Q: A tryptophan on one of the target's helices lies beside the binder's own helix. What are these two proteins?

Target, a bacterial Type IIS restriction enzyme, or possibly one domain of it: MLETDFSPCHTEPLGEVSKAESNKDISLTKLAQYDKNHNIEWKSFKCEKLFSVKSNPQLNKDSFSFSENAPYPYFTRTCLNNGIAGYVEYLDEEHKIKGESIAVGMLGMQFFYMQKDFYAGQFTKTLYPKFSGLNTTIAQFFIAWLNKNQRIFQGVLVRDFEKTFNETEILLPVLDSHNIDFDFIESFIKAIQKECIKSVVLWQEREREAYKKVVKQ

Starting design, a 69-residue minibinder: MEKEEILVQLNFDNLIIKFIKRGDKYYARIEYNGKTREKLLGKYKRISEEKLSKMIALIFVFIIEFLKN

Predicted complex (target, then binder):
């Protein structure tokens, strides 16, 4: 995983990239052949089959001790920093929210993966998977589908969110009528991630070099 | 100013997917047998790993929608 490769900070060179990353396309062509060779079948699933929606046991900021080194994210309904307003010390088990879940704020209607256990503020909900194996990669895939429906969720009353969410459909690859092909999802996204991260880092280096020429010589 | 930069190109036989930057905007473009579709992924002045991961998931969803069209 690349940490901060896309910030202005300089990173190690990834090697030569001449254009369009054409030499890297061979490995991704194998992924396309994998899909064709397996006759991947696709099926729509209602979100109620995939996640349980729960209102969070919420507390405002004043209930917590914030510090830079505290272990628990504090989730709020903001869209900044993946909804994390800061980090807090352990408070109790009653208000601690289990990680490996997806959090959402009822105003922004944006969805975020929470890998670790966390605490949450007002007007937040958590989606708990009804399947095993939720991780960052799989979660980002579901979040992409859910965030496509942000306008729909924003257009309903807060009290109607759960019903609307439960009825939302996500198109998923399946091994058969009942078994979602999570390995395919994860492998495909990871292959794209590898190429995109490499190319964005190289692009940022080229932009810095071009700027230096314009400004100085 | 809408100078286009192709950041990544993915080839799957007759299917070409491009990750494109125009100013602060990022796009996915699908090219298949002379047919072209494009989708806005996001607008960002500064890129982070988290923003890129979000856009990559959107590329995948866009590919799925296109293939099932």
């Amino acid at each position: 995983m690349l940490e901060t490769d896309f910030s202005p900070c300089h990173t190690e060179p990834l090697g030569e990239v001449s254009k369009a990353e054409s030499n890297k396309d061979i490995s991704l062509t194998k992924l396309a052949q994998y899909d064709k060779n397996h006759n991947i079948e696709w099926k729509s699933f209602k979100c109620e089959k995939l996640f349980s929606v729960k209102s969070n046991p919420q507390l405002n900021k004043d209930s917590f001790s914030f510090s830079e080194n505290a272990p628990y994210p504090y989730f709020t309904r903001t869209c900044l920093n993946n909804g994390i307003a800061g980090y807090v010390e352990y408070l109790d088990e009653e208000h601690k929210i289990k990680g490996e879940s997806i959090a959402v704020g009822m105003l922004g209607m944006q969805f975020f993966y929470m890998q670790k256990d966390f605490y949450a503020g007002q007007f937040t909900k958590t989606l708990y998977p009804k399947f095993s194996g939720l991780n960052t990669t799989i979660a980002q895939f579901f979040i992409a589908w859910l965030n496509k429906n942000q306008r729909i969720f924003q257009g309903v009353l807060v009290r109607d969110f759960e019903k609307t969410f439960n009825e939302t459909e996500i198109l998923l690859p399946v091994l058969d009528s009942h078994n979602i092909d999570f390995d395919f999802i994860e492998s495909f996204i990871k292959a794209i991630q590898k190429e995109c991260i490499k190319s964005v880092v190289l692009w940022q280096e080229r932009e810095r070099e071009a700027y230096k020429k314009v400004v100085k010589q | 100013m809408e100078k286009e930069e192709i950041l990544v190109q993915l080839n799957f036989d007759n299917l070409i997917i491009k990750f494109i930057k125009r100013g602060d905007k990022y796009y996915a473009r699908i090219e298949y047998n002379g047919k072209t579709r494009e989708k806005l992924l996001g607008k960002y002045k500064r890129i982070s790993e988290e923003k890129l991961s979000k856009m990559i998931a959107l590329i995948f969803v866009f590919i799925i929608e296109f293939l099932k069209n």

A: That tryptophan is the target's W145, part of a nonpolar patch with W42, F141 and L171. The binder's helix runs across this patch and the target's I189 and I192, while its strands reach toward the target's W203. All structures and binding outcomes here are computed predictions, not measurements.

Q: What does the substitution I64H do in the binder's helix?

A: Computed binding goes down. I64 nestles among the target's W42, F141, W145 and L171, whereas the histidine variant cannot be placed reliably. A polar ring probably suits this greasy patch poorly.

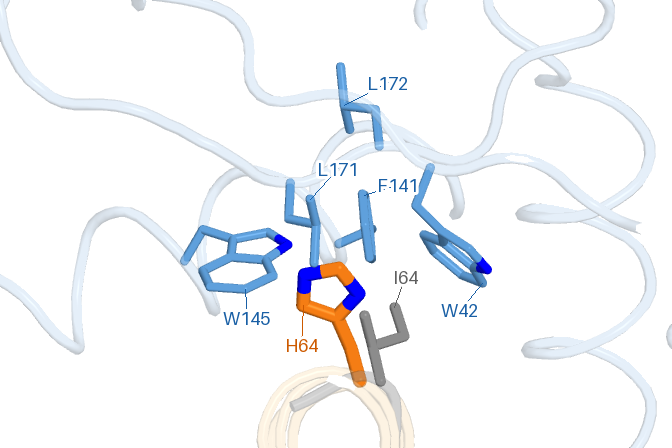
I64H overlaid on the earlier pose near W42, F141 and W145, with the old side chain gray, the new one orange and target residues blue. Each close-up shows one of several predicted models, with close polar atoms joined by dashes; the discussion ignores those that don't recur across predictions.

Q: What about I47E, F60Y and V61I together?

A: The predicted effect is negative, and the placement is uncertain. Loop residue I47 only grazes the target, but F60 lies among the target's F141, F184, I185, F188 and I189, and V61 meets F141, W145 and K148. Burying a tyrosine hydroxyl could be costly, though no substitution is isolated.

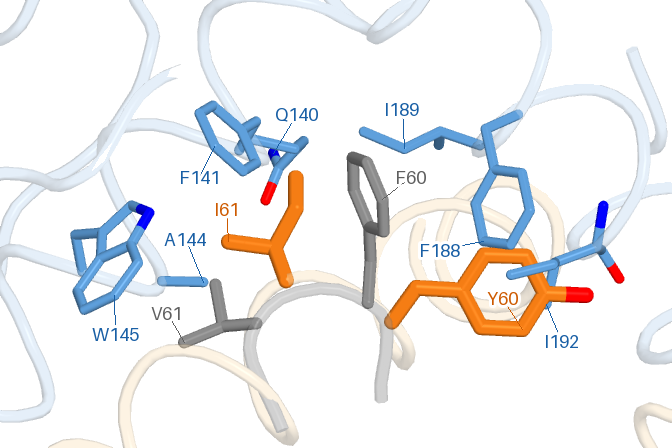
F60Y and V61I overlaid on the earlier pose near the target's F141, W145 and F188.

Q: How do L10N, I56L and V61H fare?

A: This variant is far less likely to bind, by the model, which finds no dependable pose. Originally, strand residue L10 touches the target's I192, and helix residue I56 touches I189, I192, Q193 and C196. Making positions 10 and 61 polar while reshaping 56 plausibly spoils the nonpolar fit.

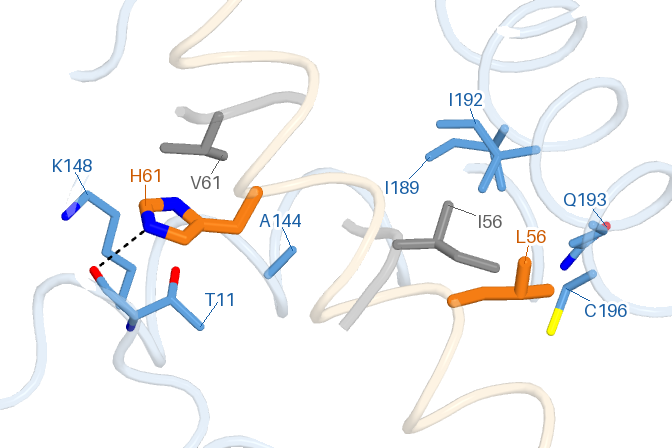
I56L and V61H with the target's A144, K148, I192 and C196.

Q: And L58F, in the helix?

A: The predicted effect is neutral. Leucine rests against the target's A144, while phenylalanine only brushes A144 and K148, so the larger ring seems to add little. The starting sequence remains the working design.

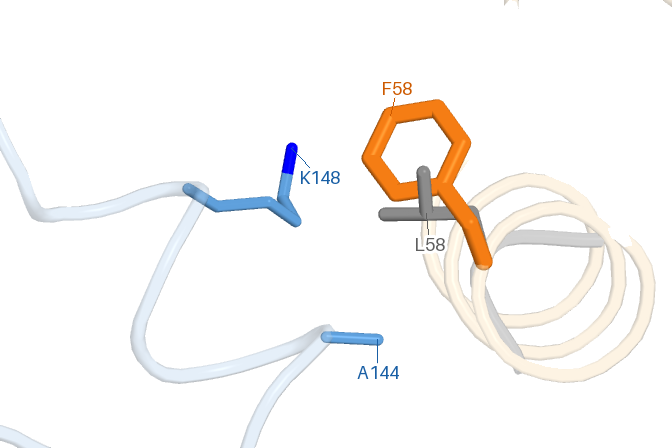
L58F beside the target's A144 and K148.

Q: What happens with N11L and V61F?

A: The pair is computed to be unfavorable, with no trustworthy pose. Strand residue N11 hardly reaches the target's L28, whereas V61 sits against F141 and W145. A phenyl ring may be too bulky there, although N11L could also contribute.

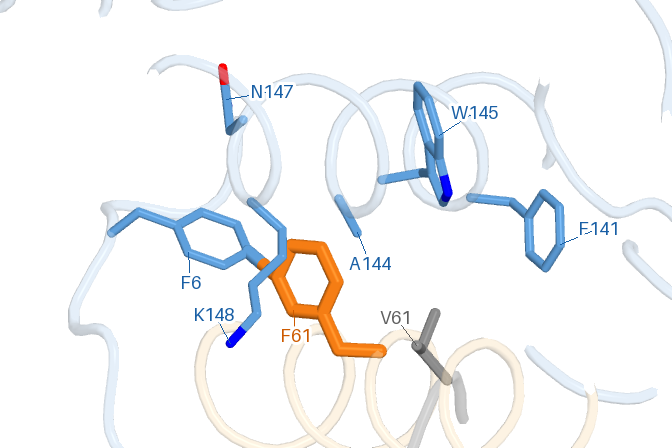
V61F among the target's F141, A144, W145 and K148.

Q: What does K54R do in the helix?

A: Computed binding goes up. Lysine only skims the target's Q140, but arginine hydrogen-bonds to N82 in a target loop as the pose shifts. Its longer reach and additional donors probably help. This becomes the working design.

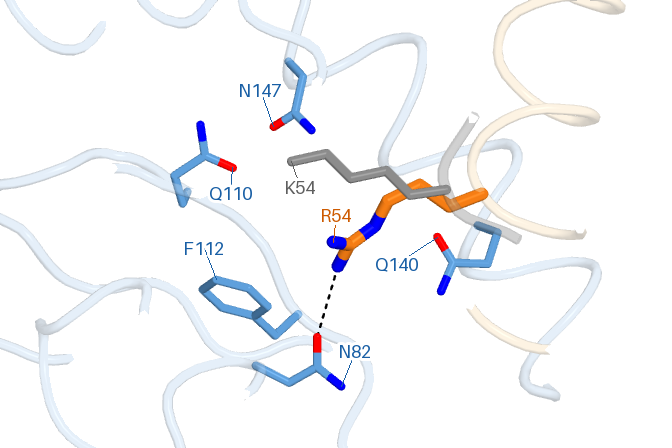
K54R near the target's N82 and Q140.

Q: And I47P, in the loop before the helix?

A: The predicted effect is strongly negative, and the pose becomes uncertain. I47 has no stable target contact in the working design, so contacts do not explain this. Proline restricts the backbone and lacks an amide hydrogen, which may disturb the loop.

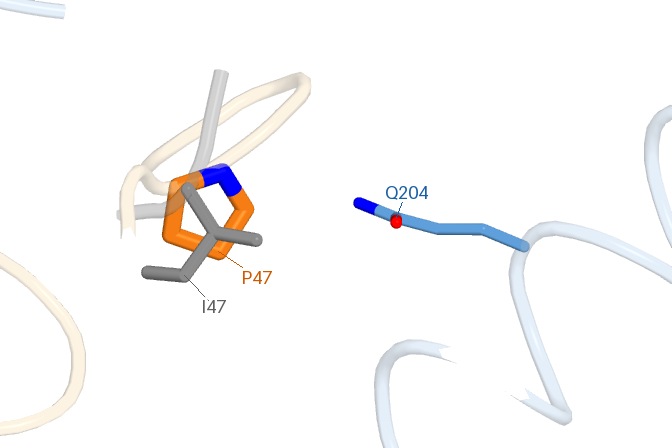
I47P near the target's Q204.

Q: How about K51Q and K68N, at opposite ends of the helix?

A: Computed binding stays about level, so neither is kept. Position 51 makes no lasting contact either way. N68 retains lysine's contacts with the target's W42 and L171 and adds a hydrogen bond to Y34, but the shifted pose loses the binder's E49 contacts with target Q193 and I197.

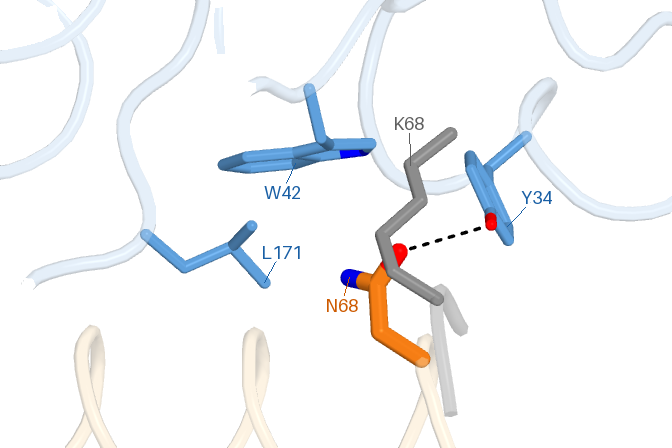
K68N with the target's Y34, W42 and L171.

Q: What if K68N comes with K39E?

A: This variant is more likely to bind, by the model, and both substitutions carry forward. N68 still meets the target's W42 and L171, while strand position 39 has no steady partner before or after. K39 lies near the target's K148 in the starting design, so reversing its charge might help at a distance, but that is not isolated.

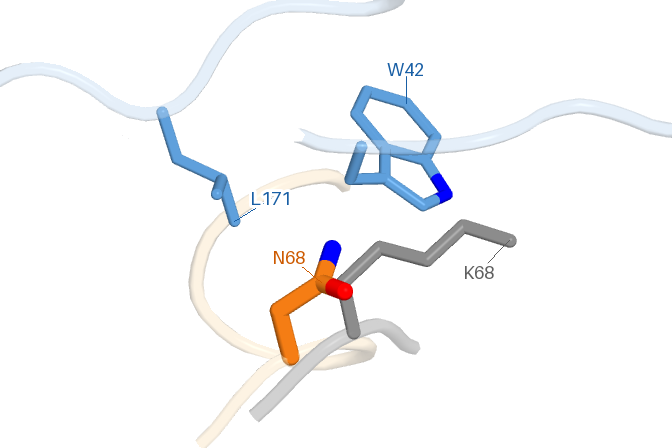
K68N against the target's W42 and L171.

Q: What comes of I47P with N68A?

A: Computed binding goes down sharply. Proline gives up the contact I47 now makes with the target's V200, and the short alanine keeps W42 but loses L171. Since I47P alone is already very unfavorable, the cost of N68A is unclear.

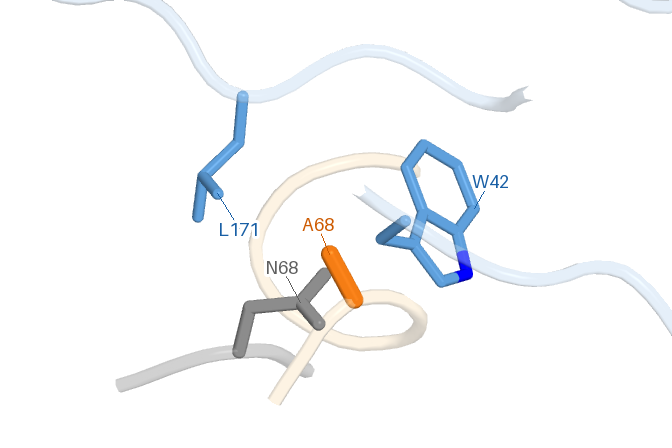
N68A beside the target's W42 and L171.

Q: And I56R?

A: It is computed to be highly unfavorable. I56 fits against the target's I192, Q193 and C196, and with arginine no reliable pose emerges. A long, charged side chain probably cannot be buried on this largely nonpolar face.

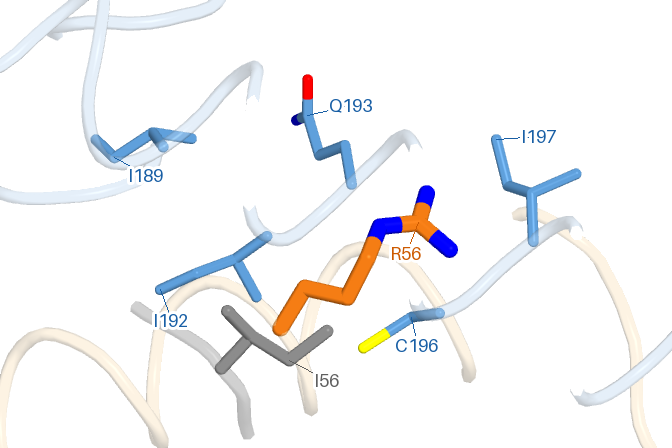
I56R facing the target's I192, Q193 and C196.

Q: What about S53K, a turn earlier in the helix?

A: The predicted effect is positive, and the working design takes it on. Serine scarcely touches the target's Q193, while lysine lies against it. The long aliphatic stem likely supplies packing that serine cannot.

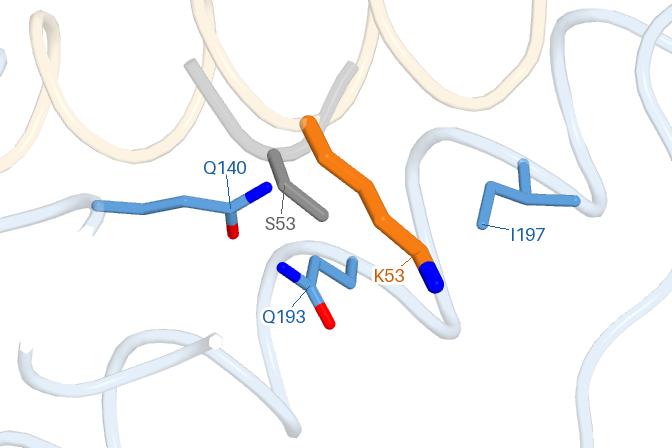
S53K with the target's Q140, Q193 and I197.

Q: How do L7I and L10M in the first strand fare with R46Y in the loop?

A: Computed binding goes up, and all three are kept. Where L7 grazes the target's S199 and V200, I7 sits against V200 and W203. M10 keeps target E195 and trades I192 for C196. Y46 meets the target's Q204, where arginine has no steady partner, and the binder's Y26 now reaches W203. Better coverage of this target helix may explain the gain, but no single substitution can be credited.

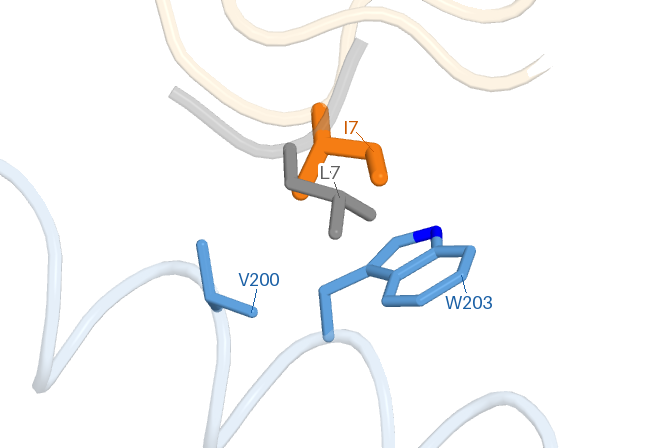
L7I beside the target's V200 and W203.

Q: What do Y26V, K53Y and I56T do?

A: The variant is much less likely to bind, by the model. Strand residue V26 loses the target's W203, and T56 loses I197. Y53 also leaves I197, though it meets T136, Q140 and Q193 and hydrogen-bonds to T137. The lost nonpolar contacts seem to outweigh these additions.

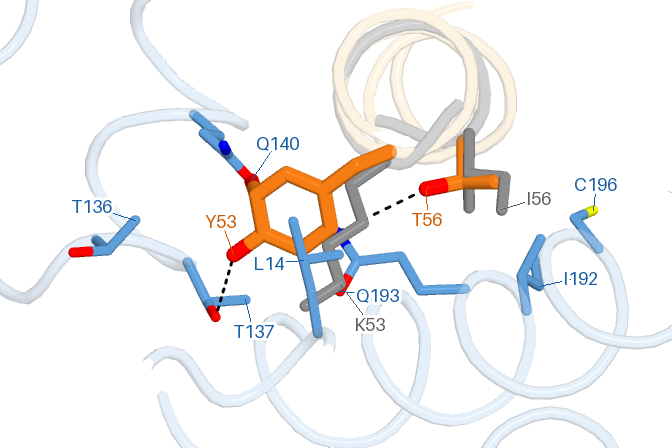
I56T and K53Y near the target's T137, Q140, I192 and Q193.

Q: And K43A, S48T and K51R?

A: Together they are computed to be unfavorable. K51 now forms salt bridges with the target's E3 and D5, which arginine does not reproduce despite its like charge. Faint contacts from positions 43 and 48 to target T4 and L14 also vanish. Losing the charge pairing is a plausible cause, though not isolated.

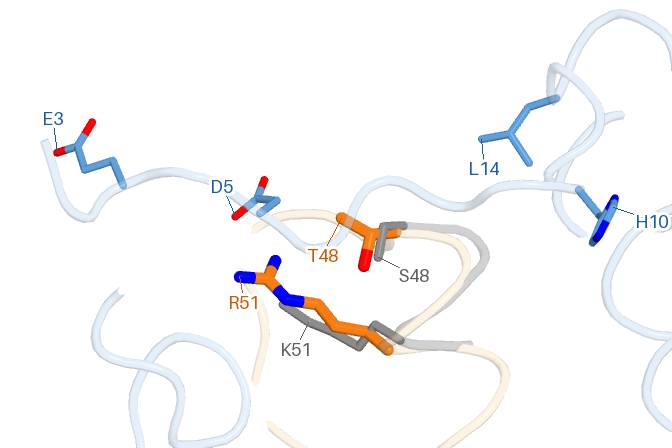
K51R and S48T near the target's E3, D5 and L14.

Q: What about M10F, K43R and I56V?

A: The predicted effect is negative. F10 adds the target's I192 to methionine's contacts, but R43 loses a faint touch on T4 and the shorter V56 no longer reaches I197. The binder's F12 also leaves target L28. Reduced packing at 56 may contribute.

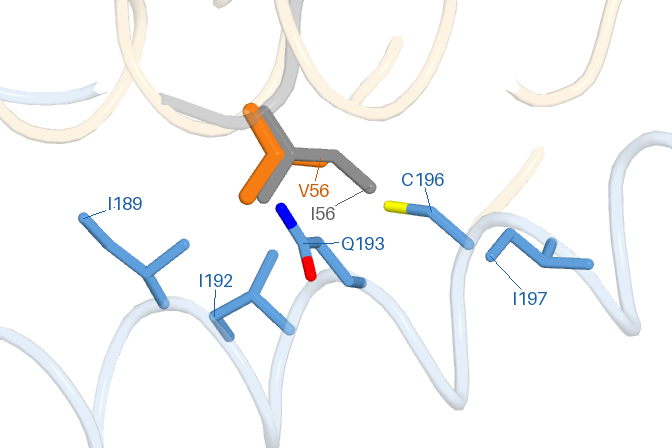
I56V facing the target's I192, C196 and I197.

Q: Which design is best overall?

A: The one carrying L7I, L10M, K39E, R46Y, S53K, K54R and K68N. It is far more likely to bind than the start, by the model, and its predicted interface is confident.

Final design: MEKEEIIVQMNFDNLIIKFIKRGDKYYARIEYNGKTREELLGKYKYISEEKLKRMIALIFVFIIEFLNN

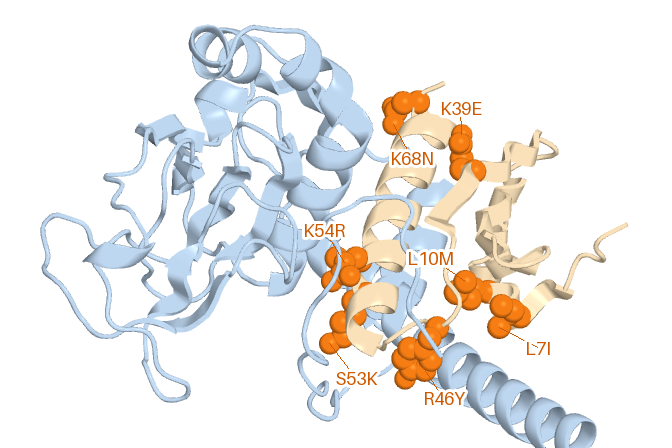
The final complex, with the target pale blue, the binder pale orange and side chains that differ from the start as orange spheres.

Q: What does this target want from a binder?

A: The predictions favor a nonpolar helix face: isoleucine at 56 against the target's I192, C196 and I197, phenylalanine at 60 by F141 and F188, compact valine at 61 by W145, and isoleucine at 64 by W42. Nearby, the binder's I7, Y26 and Y46 cover the target's V200, W203 and Q204.

Around that core, the predictions favor long basic side chains at 53 and 54, and keeping K51 near the target's E3 and D5. They disfavor arginine at 56, histidine at 64 and proline at 47. Smaller residues at 56, tyrosine at 60 and larger residues at 61 also look risky, though these appear only alongside other substitutions.